# Fitting a minibinder to a cytochrome c domain

This site posed a problem of mixed chemistry: a binder had to cover nonpolar side chains and stretches of open backbone while accommodating the acidic residues beside them. The target was a cytochrome c domain-containing protein from Pseudomonadota, and the binder was a helical minibinder of 83 residues. Every structure and every verdict on binding here came from computation, with nothing measured.

Target sequence: MSLKRMISIALSTGLVLGAASVSAEPTGQMLADTCAGCHGTDGKSTGPAAPSIAGMSAIYLVDSMNQFKSGERASTIMGRIAKGYTEEQYAAMGEVFAAVDIAYADQETDAAKVTVGAKVFEDSCEKCHDENGALADDDSGILAGQWLPYLQYSMEDFKSGAREMPKKMAKKVKKLDDAQIEATLHFFASQK

Starting binder: MTKEEEQALLAETAQFGFHNNPPEIYERLYEGAKKLTPENREKFANQLKKNVDDIYVYVLGKTPEDEKAYDKIQDFYDELLKL

Computed backbone of the complex, before any changes:
Amino acid sequence: MSLKRMISIALSTGLVLGAASVSAEPTGQMLADTCAGCHGTDGKSTGPAAPSIAGMSAIYLVDSMNQFKSGERASTIMGRIAKGYTEEQYAAMGEVFAAVDIAYADQETDAAKVTVGAKVFEDSCEKCHDENGALADDDSGILAGQWLPYLQYSMEDFKSGAREMPKKMAKKVKKLDDAQIEATLHFFASQK
Amino acid sequence: MTKEEEQALLAETAQFGFHNNPPEIYERLYEGAKKLTPENREKFANQLKKNVDDIYVYVLGKTPEDEKAYDKIQDFYDELLKL
Repeated sequence: MSLKRMISIALSTGLVLGAASVSAEPTGQMLADTCAGCHGTDGKSTGPAAPSIAGMSAIYLVDSMNQFKSGERASTIMGRIAKGYTEEQYAAMGEVFAAVDIAYADQETDAAKVTVGAKVFEDSCEKCHDENGALADDDSGILAGQWLPYLQYSMEDFKSGAREMPKKMAKKVKKLDDAQIEATLHFFASQK
Repeated sequence: MTKEEEQALLAETAQFGFHNNPPEIYERLYEGAKKLTPENREKFANQLKKNVDDIYVYVLGKTPEDEKAYDKIQDFYDELLKL
């Protein structure tokens, strides 16, 4: 192969690389960074009641944002925030948060409730909230190490119907009293 | 939750969000904004300025510190418009 042919191939390769201009649209990282005031850097919340979203499924996050936007899921503030973004932007943000490690809150929990909650979890919740609630699932958020106030408010919304509870979850939860439910929330919140 | 408890939680969440502003986040946003076209930078900045206004409505008993935090965020997005 002549030196002229090798030079021509290298030049053509360089030209192709120079033609790979990117879109000027906001990146998923830029969009995700707009959430950090409440949800913390990279979705690692410092509390008091805004949840960590680090490591959650991208599909779960998109579905949650759509549910907030429509009002199908009750919220204090997320319904207003969700209206400020497109579904394409939800997907871009969701990919970013799904790629970061789970965040475990540094918080106090009731040790007696944690003990009771571990048994209730094993008997009633484990099949769907695997890994002590650390499973990143398309149908549910990460519960392990989540802020306790958020878990409590979310369960209140489920029980009142302000947030629709999946039928299988509702069947399990109906068999539990309020003390067992509260203990399970302490179990999840205590995970490290 | 009562309406009063819900309103208090909303106000606390909004106020916390205005004061929790890690500098690395604003640096990342600024560098990202440089890569946008002027048109898309304007759309992004105006979208976030509107979102900030929509959240600030829920802060109750606005203090001078709350107003400074609000102004800093709005000023940041205005600076993006000047890139």

In the starting model, binder helix 1 lay against target loops around P48 and T76, helix 2 faced target D33, and helix 3 reached from target P26 to R80. Each mutant was made from the best design so far and compared with it, and only mutants that ranked higher were carried forward.

## Mutant 1: L36K

Lysine replaced binder L36, a loop residue resting against target A24, E25, P26 and M30. The mutant ranked far lower than the start. K36 still met P26 and M30 and hydrogen-bonded to the E25 backbone, but the binder shifted, and its L10 left target T76 and I77. A charge beside proline and methionine probably cost more than the hydrogen bond returned.

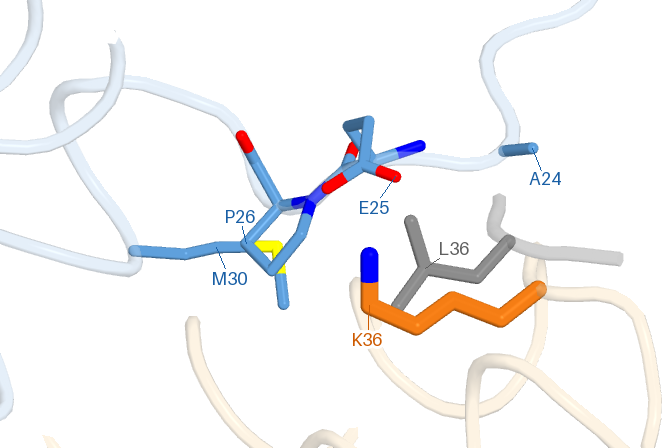
L36K beside target A24, E25, P26 and M30, with the old side chain gray, the new one orange and target residues blue. Dashes in these pictures mark polar contacts in a single prediction; only those that persist from model to model count as bonds in the text.

## Mutant 2: N40K

Binder N40, on helix 3, hydrogen-bonded to target E25 before becoming lysine. This design ranked far lower. Its placement on the target could not be modelled reliably, so contacts offered no explanation. A nearby glutamate was evidently not enough to make lysine suitable.

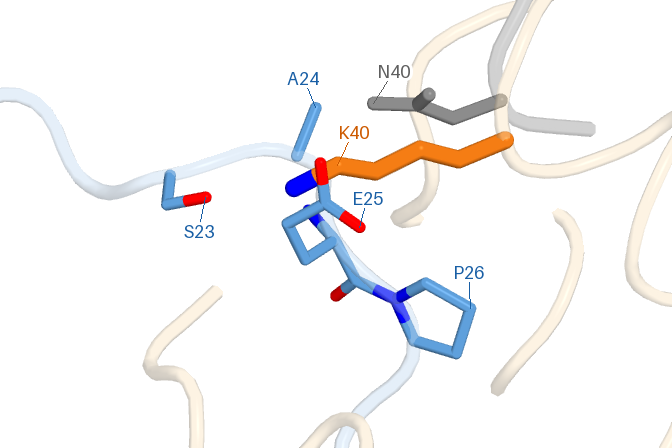
N40K laid onto the earlier design's pose, with target S23, A24, E25 and P26.

## Mutant 3: F44N

The ring of binder F44, on helix 3, covered target P26, M30 and T34. With asparagine there, the design ranked about level with the start. N44 only grazed P26 and M30, while the binder moved, bringing its F18 to target G37 and its N21 to target A36. Those gains may have offset the missing ring.

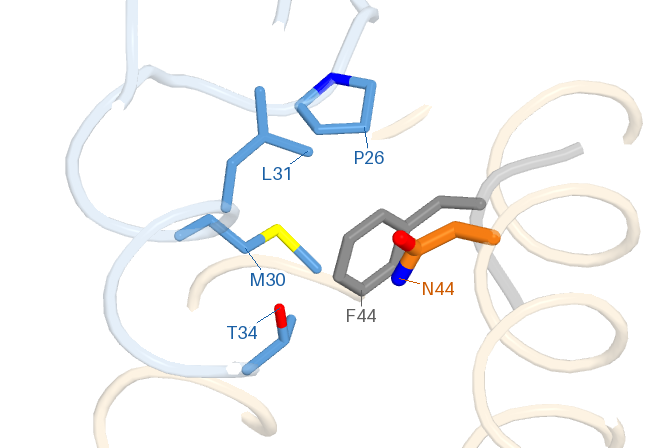
F44N with target P26, M30, L31 and T34.

## Mutant 4: L48A

Binder L48, which leaned on target T34 from helix 3, was shortened to alanine. The mutant ranked higher and became the best design so far. A48 scarcely reached T34, but helix 1 contacts rearranged: binder L9 gained target P48 and P149, while binder F16 left G47 and P48. Removing bulk may have let the binder settle more comfortably.

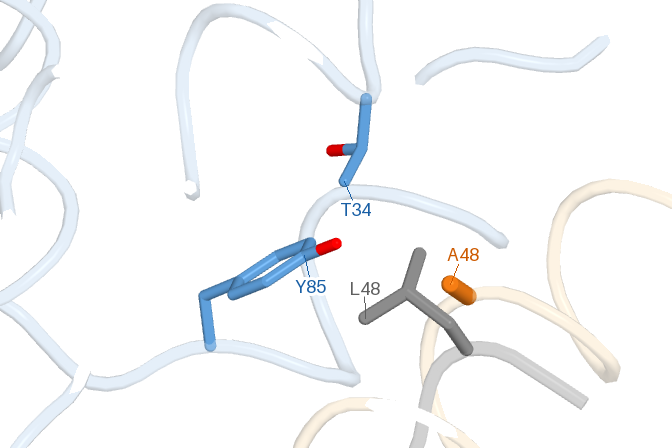
L48A with target T34 and Y85.

## Mutant 5: L36K

In the L48A design, binder L36 touched target E25, P26 and M30, and it was again changed to lysine. The result ranked lower. K36 kept those neighbours and bonded to the E25 backbone, but binder L9 lost target P48. Setbacks in both backgrounds suggested that this patch preferred an uncharged, nonpolar partner.

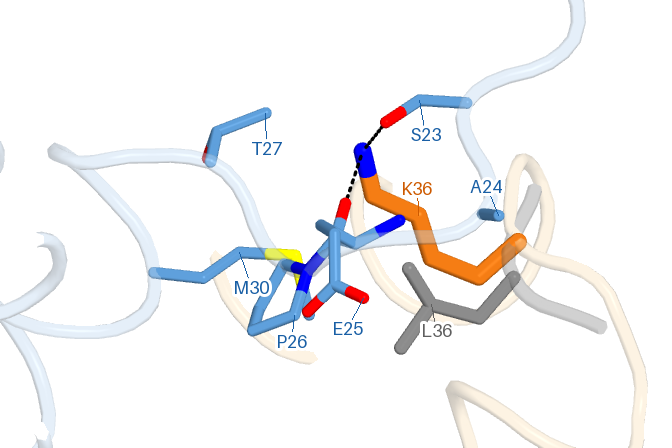
L36K with target S23, A24, E25, P26, T27 and M30.

## Mutant 6: I55L

On helix 3, binder I55 sat against target I77 and was exchanged for leucine. The ranking was essentially unchanged. L55 kept the contact, which apparently depended little on where the side chain branched.

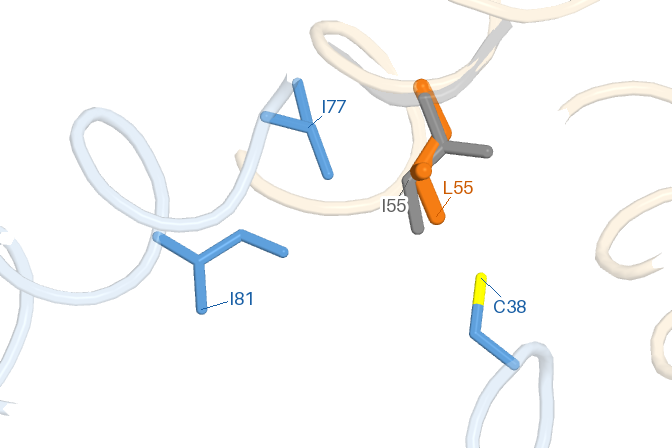
I55L with target C38, I77 and I81.

## Mutant 7: K35R

Arginine replaced binder K35, a helix 2 residue that only brushed target S23. The two designs ranked alike. R35 made faint contact with target S21 and A24, probably too peripheral for an exchange of positive residues to matter.

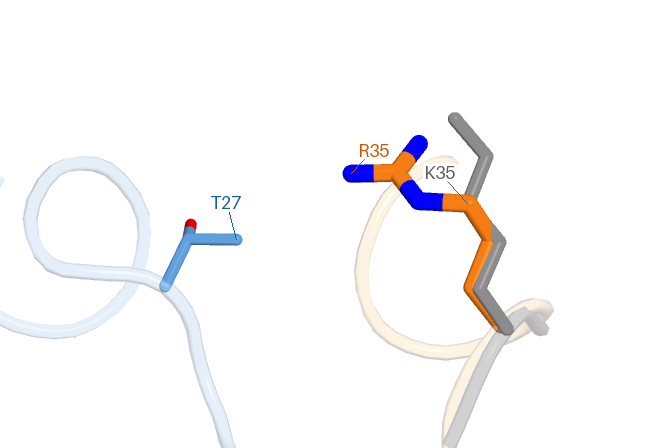
K35R with target T27.

## Mutant 8: Q7N

Binder Q7, on helix 1 and just within reach of target T76, was shortened to asparagine. This mutant ranked about the same. N7 remained marginal to T76, so there was seemingly little to lose.

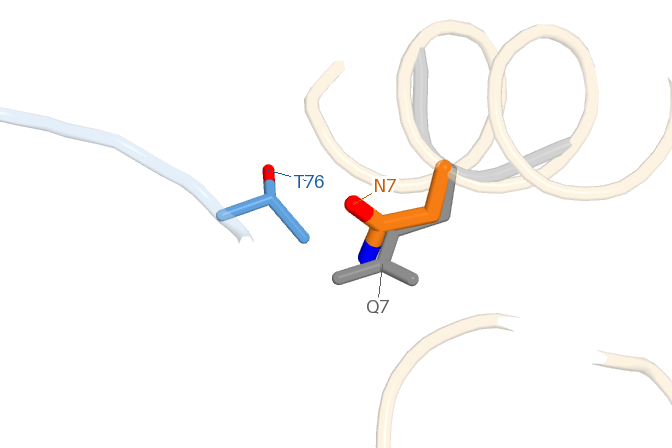
Q7N with target T76.

## Mutant 9: F44S

Serine took the place of binder F44, which now covered target P26, M30, L31 and T34. The design ranked lower. S44 retained only a glancing contact with P26, and the binder shifted, separating its E6 from target Y153 and its L9 from P48. Lost nonpolar coverage was a plausible cause, although asparagine had been tolerated before L48A. Either the replacement or the background could have made the difference.

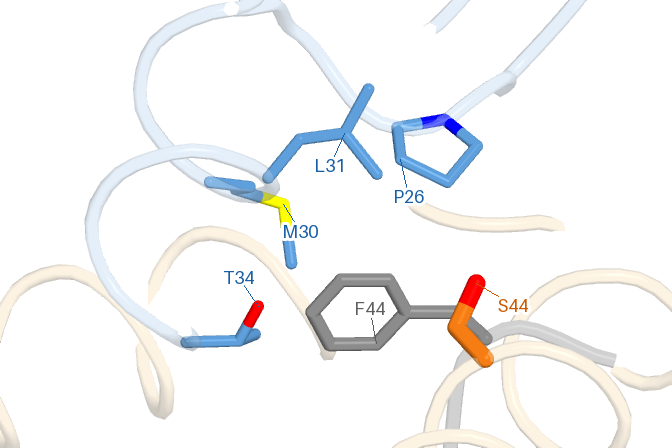
F44S with target P26, M30, L31 and T34.

## Mutant 10: I25L

Binder I25, touching target D33 and T41 from helix 2, became leucine. The ranking held steady. L25 met D33 and A36, and binder P22 took up T41, while binder N40 lost its hydrogen bond to target E25. The exchanges appeared to balance.

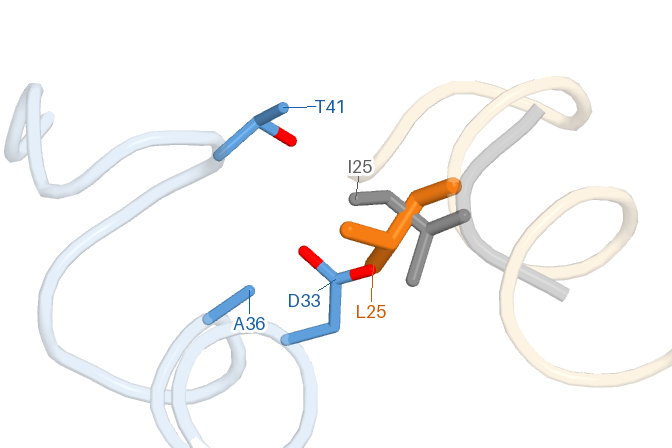
I25L with target D33, A36 and T41.

## Mutant 11: R28M

Methionine replaced binder R28, which formed salt bridges from helix 2 to target D33 and D42. The mutant ranked roughly level with the best design so far. M28 hardly reached D33, and the bridges were gone. Surface ion pairs compete with water, which may explain why they seemed to add so little.

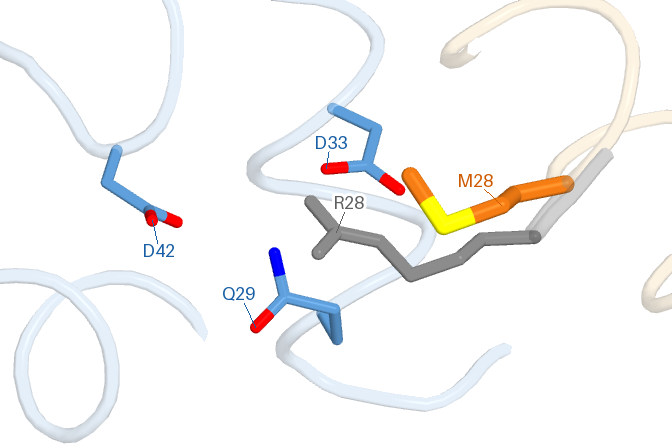
R28M with target Q29, D33 and D42.

## Mutant 12: E12V+R28H

Binder E12, lying against target P48 from helix 1, became valine, and binder R28, paired with target D33 and D42, became histidine. Together they ranked far lower. V12 only skimmed target I77, as H28 did D33. Helix 1 changed partners, with binder L10 meeting P48 in place of L9. The tolerance of R28M pointed toward E12V or histidine itself rather than the lost salt bridges, but neither mutation was isolated.

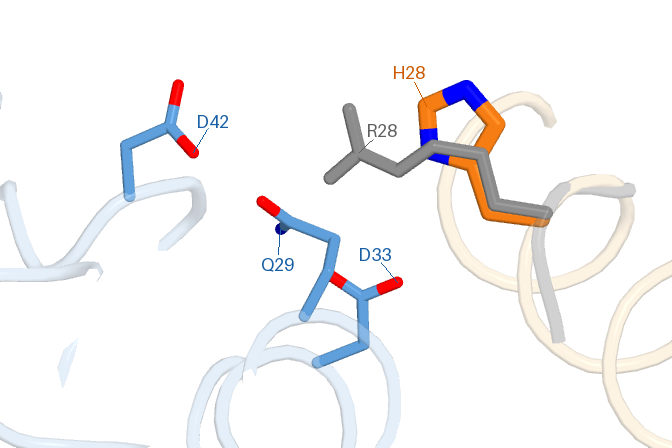
R28H with target Q29, D33 and D42.

## Mutant 13: F16K+N40Q

Lysine replaced binder F16, by now only lightly touching target T46 from helix 1. Glutamine replaced binder N40, which hydrogen-bonded to target E25 and the A24 backbone. The pair ranked higher, and both joined L48A in the best design so far.

K16 hydrogen-bonded to the T46 backbone. Q40 kept the A24 backbone bond and lay along A24 and E25, while binder K35 and T37 formed backbone-to-backbone bonds with target S23. Better pairing with the target's loop backbones was a likely reason, though neither mutation could be credited alone.

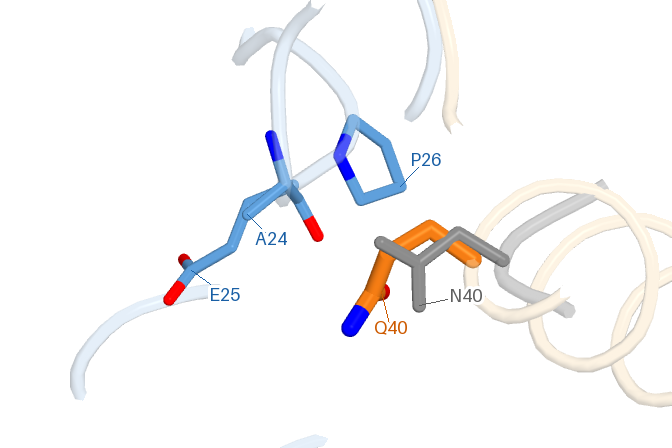
N40Q with target A24, E25 and P26.

## Mutant 14: N21L

Binder N21, in the loop after helix 1, had no consistent target partner and was changed to leucine. This mutant ranked higher and was carried forward. L21 settled on target A36, and binder R28 lay more closely against target D33, although binder Q40 lost E25. Leucine probably helped by covering the alanine's methyl group, a surface poorly matched to an amide.

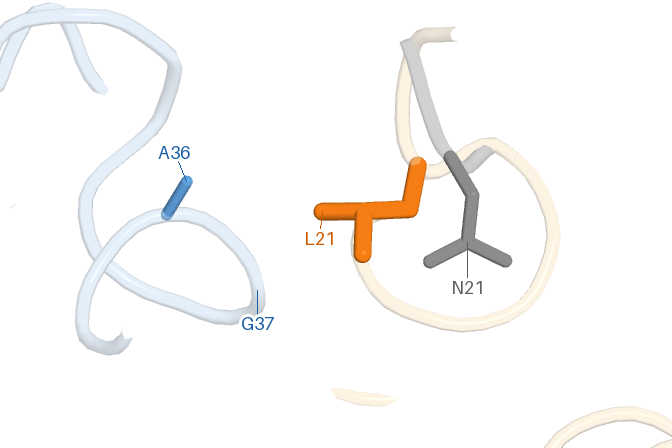
N21L with target A36 and G37.

## Mutant 15: Q7M

Binder Q7, which at this stage hydrogen-bonded to target T76, became methionine. The design ranked no differently to speak of. M7 rested against T76, and since threonine offers both a hydroxyl and a methyl group, nonpolar contact may have stood in for the hydrogen bond.

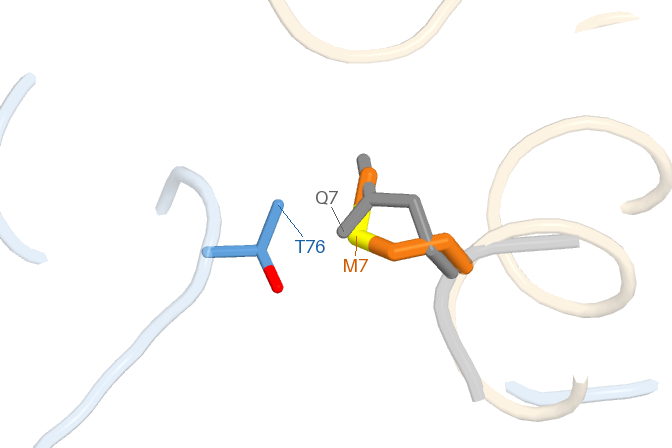
Q7M with target T76.

## The final design: F16K+N21L+N40Q+L48A

Mutant 14 was the best overall. It ranked far higher than the start, and its interface was predicted with confidence.

Final binder: MTKEEEQALLAETAQKGFHNLPPEIYERLYEGAKKLTPEQREKFANQAKKNVDDIYVYVLGKTPEDEKAYDKIQDFYDELLKL

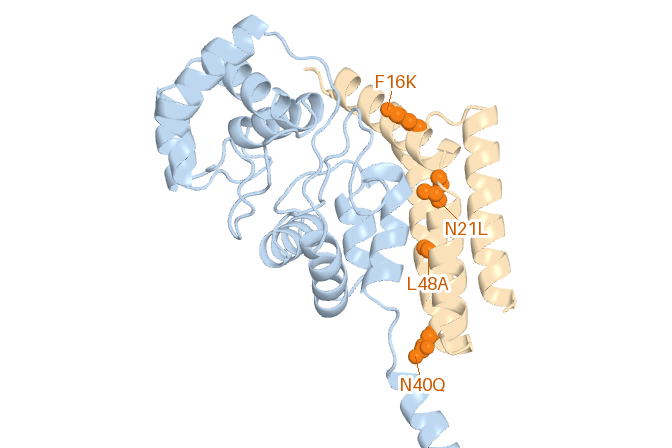
The whole final complex, with the target pale blue, the binder pale orange and the side chains that differ from the start as orange spheres.

## What this target wants from a binder

The predictions favored nonpolar cover for target P26 and M30, supplied by binder L36 and F44, along with leucine at binder 21 against target A36 and a small alanine at binder 48 facing target T34. They also favored binder K16 and Q40, tested only together, as hydrogen-bond partners for the target's loop backbones. Binder L9, L10, T13, L29 and Y58 extended the modelled interface but were never varied.

Other binder positions were permissive. Leucine served as well as isoleucine at 25 and 55, position 7 accepted an amide or methionine, and 35 accepted arginine. Even the salt bridges of R28 could be traded for methionine without a clear change in predicted binding.

The predictions argued against lysine at binder 36 or 40, despite nearby target E25, against serine at 44 in the L48A background, and against E12V+R28H. On this partly acidic site, they favored well-sized nonpolar side chains and hydrogen bonds to backbone over simply placing positive charge next to a carboxylate.